# Sequence variants of a minibinder against a DUF6998 domain-containing protein

The surface covered by the binder on its target, a DUF6998 domain-containing protein from Bacteroidota, consisted of a largely hydrophobic helical face bordered by strands and loops rich in aromatic and charged residues. All structures, and the direction of every change in binding, were computed predictions that were not checked by experiment.

Target sequence: MKEIKELLAITASLKEQFIQYNRNFTLDGRLVGDIGEVLAAEKYNLQLLPENTPIHDAIEISTGRKIQIKSSFKENFYFPFGEYRIPDYYLALIIRKDGNLEELYNGPGEFIYKNYIIANKLKGYKNSYYRLSHNKLKRLNQQISIEDKIKMK

Starting binder sequence (65 residues): GDEDDELDDEFLSGKNPEQQMTAILELLKAMREAKKNGLSVIEALKLFFKRMWPAIDEYIKKKKQ

In the starting model, binder helix 1 made polar contacts with target Y78, Y125 and R131, and helix 2 lay against target L7, I10, L14 and L31. Helix 3 ran across target F18, V32, I35 and L39 toward the loops bearing F73 and K97. Each trial was made on and compared with the working design, the best sequence up to that point.

Trial 1. L27K was inferior by the score. Binder L27, in helix 2, had rested on target L14 and L31, a nonpolar patch that would presumably accommodate a charge poorly. The variant could not be placed reliably on the target.

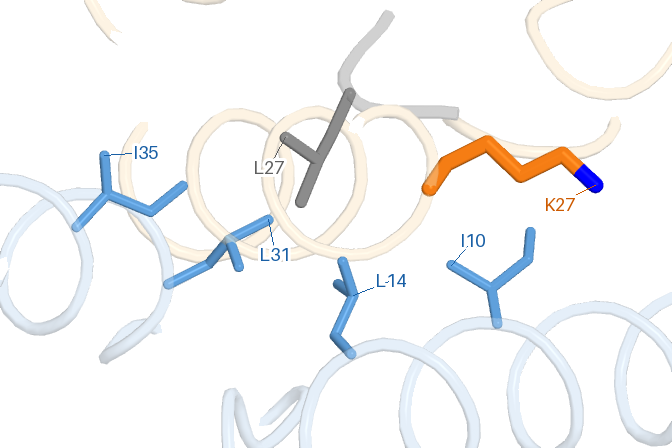
L27K overlaid on the earlier design's pose, with the old side chain gray, the new one orange, and target I10, L14, L31 and I35 blue. Here and below, any dashes link polar atoms that lie close in one sampled model; the discussion ignores those that don't recur across predictions.

Trial 2. F48M was computed to be unfavorable. The phenylalanine in binder helix 3 had covered target V32 and I35. Flexible methionine may have been a poor substitute for the flat ring, although its own contacts were uncertain.

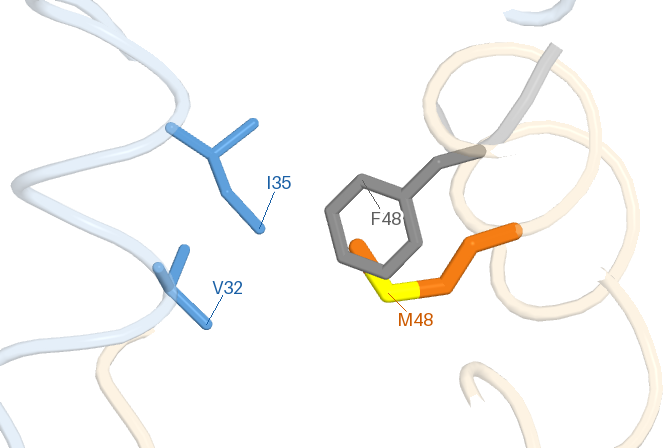
F48M beside target V32 and I35.

Trial 3. L45I scored as inferior. This helix 3 leucine had sat among target F18, I35, V38 and L39. Isoleucine branches closer to the backbone, which suggested a problem of shape, but no dependable complex was obtained.

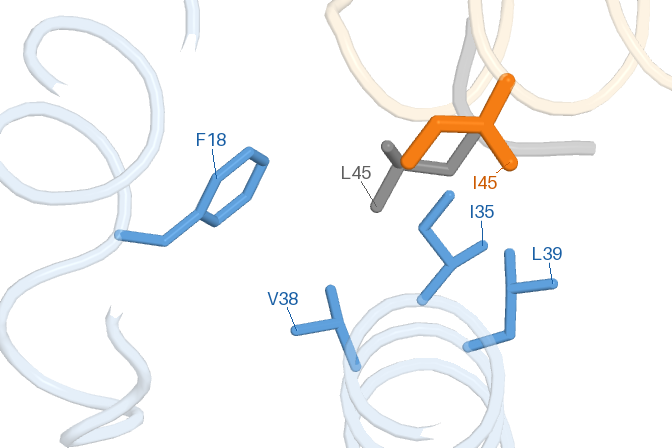
L45I with target F18, I35, V38 and L39.

Trial 4. For L27W, the computed effect was unfavorable. The indole may have been too large for the leucine's place against target L14 and L31, though the binding mode was unresolved.

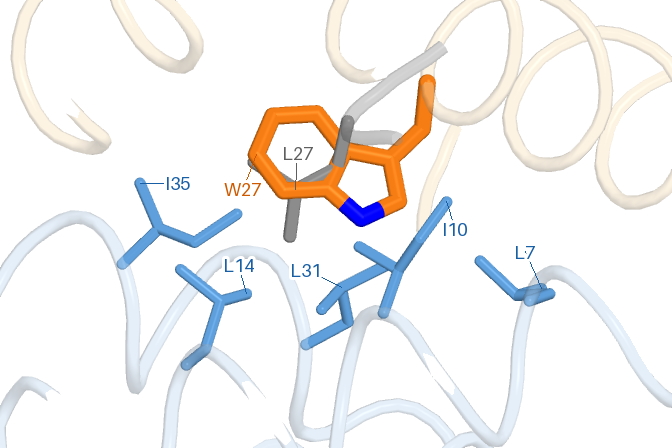
L27W near target L7, I10, L14, L31 and I35.

Trial 5. M21S and L45Q together were inferior by the score. Binder M21, in helix 2, had contacted target E3 and L7, and binder L45 the cluster around target I35. Both replacements were polar and probably cost hydrophobic packing, but the model was uncertain and neither was tested alone.

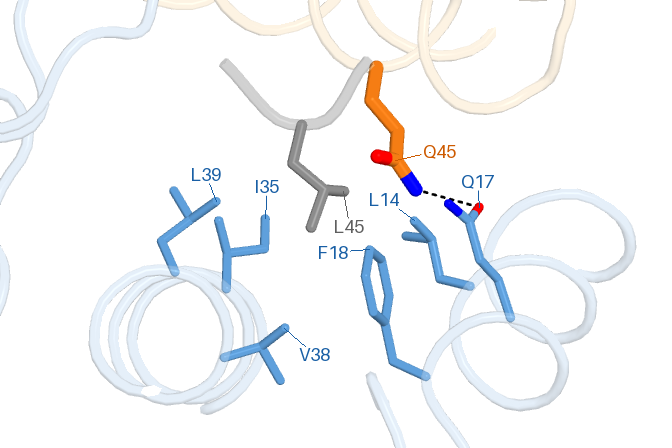
L45Q among target F18, I35, V38 and L39.

Trial 6. I42L with M52F was computed to be unfavorable. In binder helix 3, I42 had met target L39 and E42, and M52 had met target F73. Both positions stayed hydrophobic, and without a trustworthy placement the loss went unexplained.

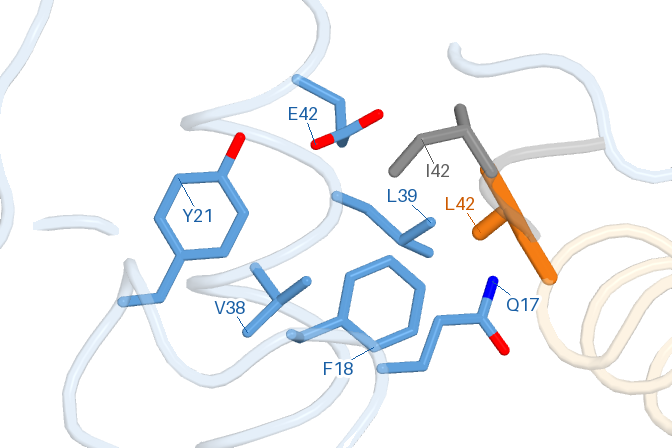
I42L beside target F18, V38, L39 and E42.

Trial 7. The pair L12F and L27V scored as inferior. Binder L12, in helix 1, had touched target V32, while binder L27 had lain on target L14 and L31. Added bulk at the first site or shorter reach at the second could have mattered, but the new contacts could not be assigned.

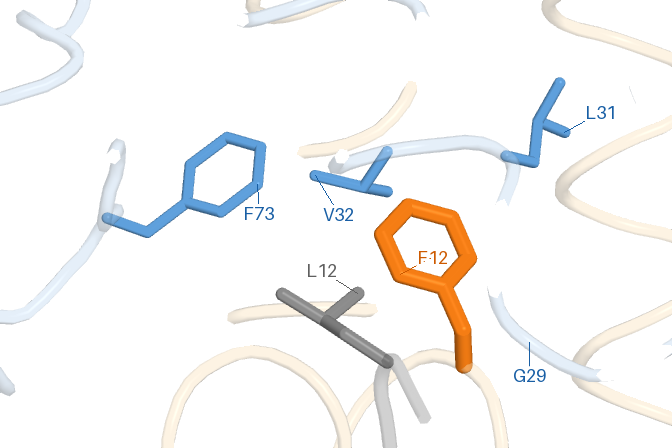
L12F superimposed on the earlier design's pose, with target G29, L31, V32 and F73.

Trial 8. Combining I42V and F48I was unfavorable in the calculation. Both mutations shrank side chains, which had faced target L39 and E42 and target V32 and I35, respectively. Reduced packing was a plausible cause, although the binder's position was poorly defined.

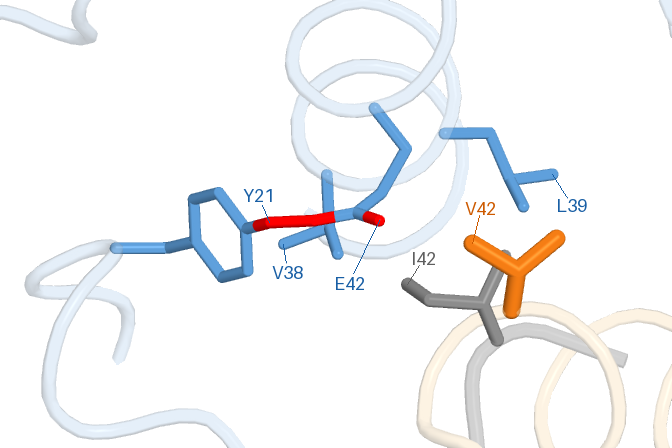
I42V with target Y21, V38, L39 and E42.

Trial 9. W53H was far superior by the score and entered the working design. The tryptophan in helix 3 had lain against target F73, K74, R96 and K97, hydrogen bonding to the R96 backbone. Histidine gave up K74 but bonded to the backbones of target I95, R96 and K97. Its compact ring, able to donate and accept hydrogen bonds, probably suited this exposed main chain better. Binder Q20, L28 and R32 also gained contacts with target D28, L7 and E6, respectively, while binder L27 left target L14.

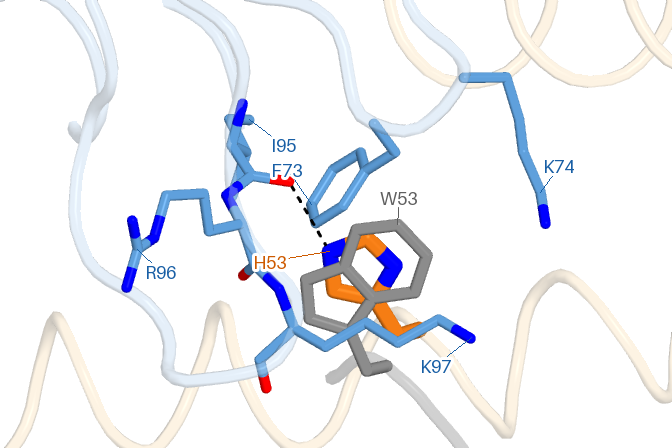
W53H beside target F73, K74, I95, R96 and K97.

Trial 10. M31Y was computed to be unfavorable relative to the new working design. At this helix 2 position, both methionine and tyrosine contacted target I10, so the contacts offered no explanation.

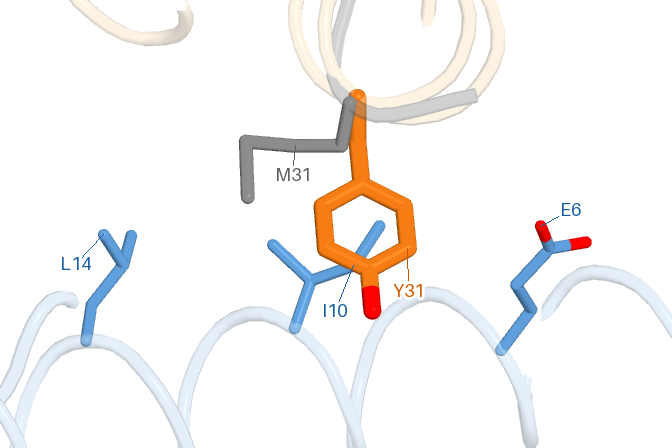
M31Y near target E6, I10 and L14.

Trial 11. G14A with H53N was far inferior by the score. Binder position 14, in a loop, only grazed target G29 before and after. Binder N53 still contacted target F73 and K97 and bonded to the R96 backbone, but lost the backbone bonds to I95 and K97. Binder K46 also parted from target G99. The lost hydrogen bonds seemed the likelier cause, although an effect of G14A on the loop could not be excluded.

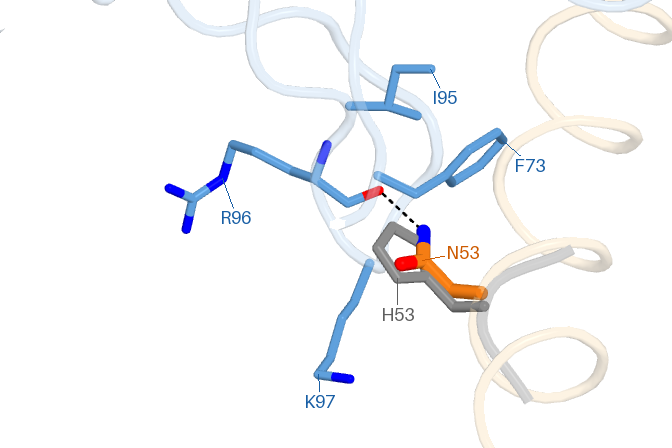
H53N with target F73, I95, R96 and K97.

Trial 12. L27W, now in the H53 background, was computed to be unfavorable. Leucine had contacted target I10 and L31, and tryptophan reached L14 and I35 as well. However, binder Q20 lost target D28 and G29, and binder V41 lost target Q17. The large ring appeared to gain local packing at the expense of the fit elsewhere.

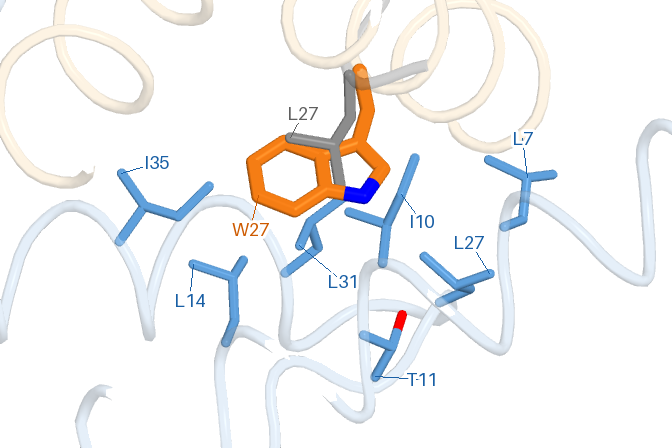
L27W among target I10, L14, L31 and I35.

Trial 13. M31F was about neutral by the score and was not retained. Phenylalanine kept target I10 and added L14. Binder D8 and D9 gained contacts with target N76 and Y78, while binder K46 lost target L39. Comparison with M31Y suggested that this nonpolar site tolerated a ring more readily than a ring bearing a hydroxyl.

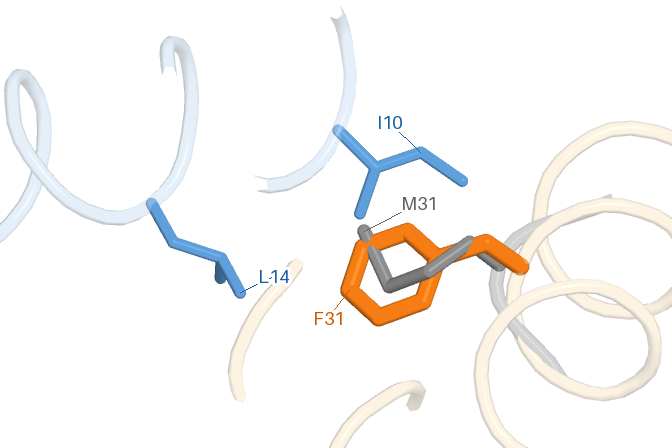
M31F beside target I10 and L14.

Trial 14. K50D was computed to be strongly unfavorable. The helix 3 lysine had leaned on target D98, whereas the aspartate made only a main-chain hydrogen bond to the backbone of target K97. The binder shifted: its Q20, V41 and I42 lost target D28, F18 and L39, respectively, and new contacts formed with target Q17 and F73. Repulsion from target D98 may have driven the movement.

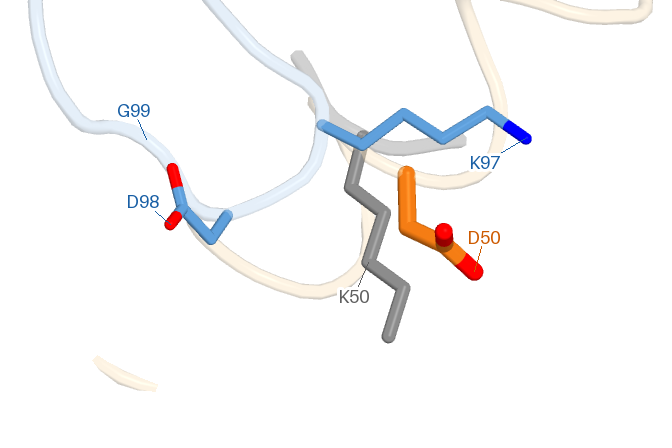
K50D near target K97, D98 and G99.

Trial 15. I24A scored as superior and was carried forward. The helix 2 isoleucine had contacted target L7 and L27, and alanine kept only L7. Binder Q20 gained a hydrogen bond to the backbone of target D28, and binder D2 a salt bridge to target R131, while contacts with target G29 and E6 were lost. The smaller side chain may have let the binder settle into these polar interactions.

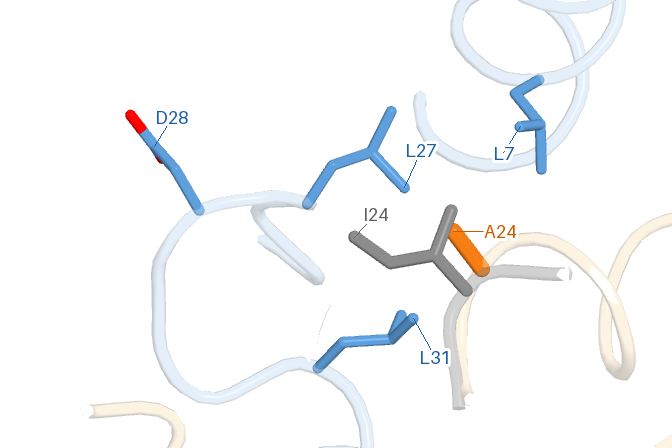
I24A with target L7, L27, D28 and L31.

Trial 16. F48I together with D57W was far inferior by the score. The mutations removed the ring over target V32 and I35 and a helix 3 salt bridge to target K74. No reliable complex emerged and the effects could not be separated, though the result agreed with the earlier replacements of binder F48.

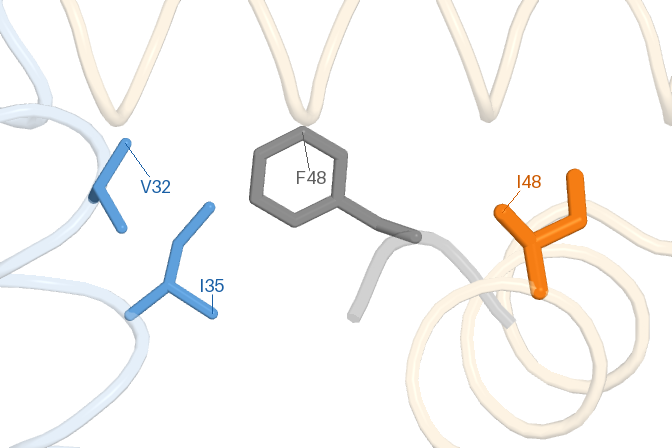
F48I overlaid on the earlier design's pose, beside target V32 and I35.

Trial 17. D8V with A23I was computed to be favorable, and both joined the working design. In helix 1, valine kept the aspartate's contact with target K74 but lost its hydrogen bond to target S72. In helix 2, alanine had only skimmed target L31 and V32, and isoleucine skimmed L31. Binder G1 and D2 gained hydrogen bonds to target E75 and N76. Against this, binder D4 approached the like-charged target E75, binder L12 left target V32, and binder D57 lost its salt bridge to target K74. These mixed changes did not clearly explain the gain, and neither mutation could be credited alone.

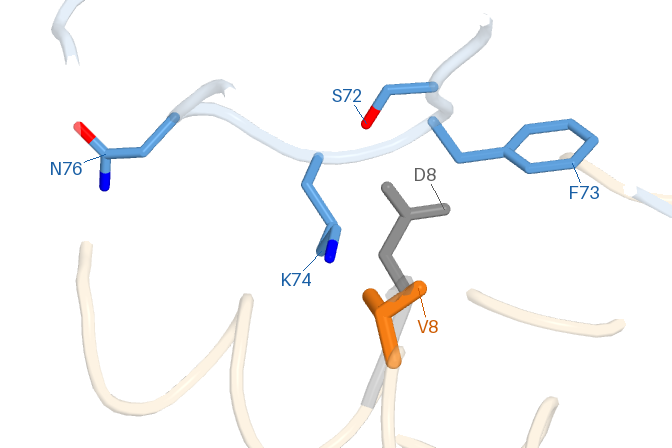
D8V near target S72, F73, K74 and N76.

Trial 18. V41N left the score essentially unchanged and was not adopted. The helix 3 valine had contacted target Q17 and F18. Asparagine contacted target L14 and F18, and binder M31 also reached target L14. This position apparently tolerated a small polar side chain.

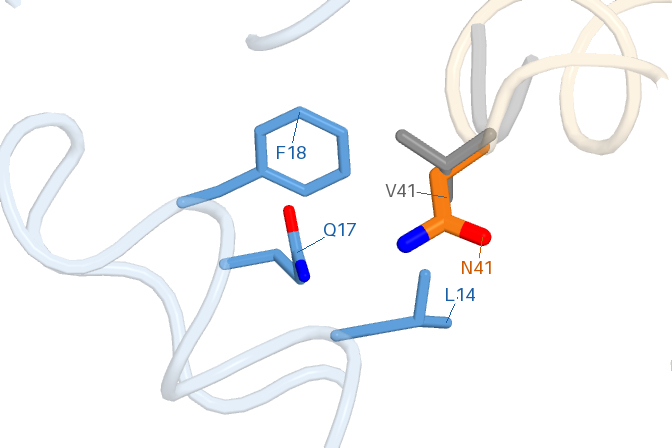
V41N beside target L14, Q17 and F18.

The best design overall was that of trial 17, carrying D8V, A23I, I24A and W53H. It was far superior to the start by the score, and its interface was predicted with confidence.

Final binder sequence: GDEDDELVDEFLSGKNPEQQMTIALELLKAMREAKKNGLSVIEALKLFFKRMHPAIDEYIKKKKQ

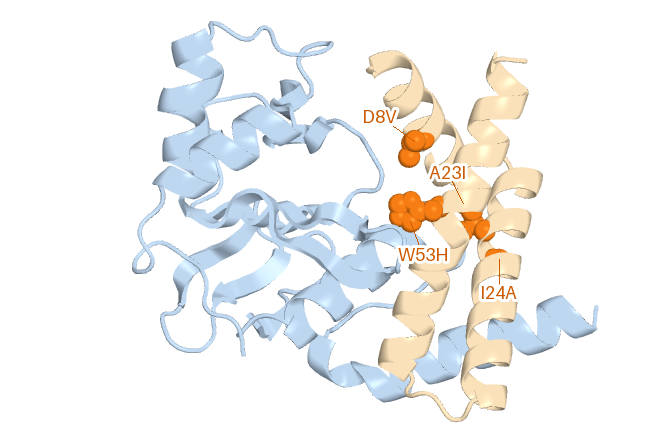
The final complex, with the target pale blue, the binder pale orange, and side chains differing from the start as orange spheres.

Overall, the predictions favored a hydrophobic face on binder helix 3, with leucine at 45 and phenylalanine at 48 over the target patch formed by F18, V32, I35 and L39. Binder F49, never varied, also packed extensively there. The clearest preference was for histidine at binder position 53, which in the final model hydrogen bonded to the backbone of target I95 and R96. In helix 2, the predictions favored alanine at 24, leucine at 27, and methionine or phenylalanine at 31. Binder V8 and I23 were supported only as a pair, and the acidic residues of helix 1 that met target K74, N76, Y78 and R131 in the final model were untested.

The calculations argued against a charged or very bulky residue at binder position 27, tyrosine at 31, isoleucine at 45, loss of the ring at 48, and especially aspartate at 50 beside target D98. Matching shape and backbone hydrogen bonding appeared to serve predicted binding better than added side-chain bulk.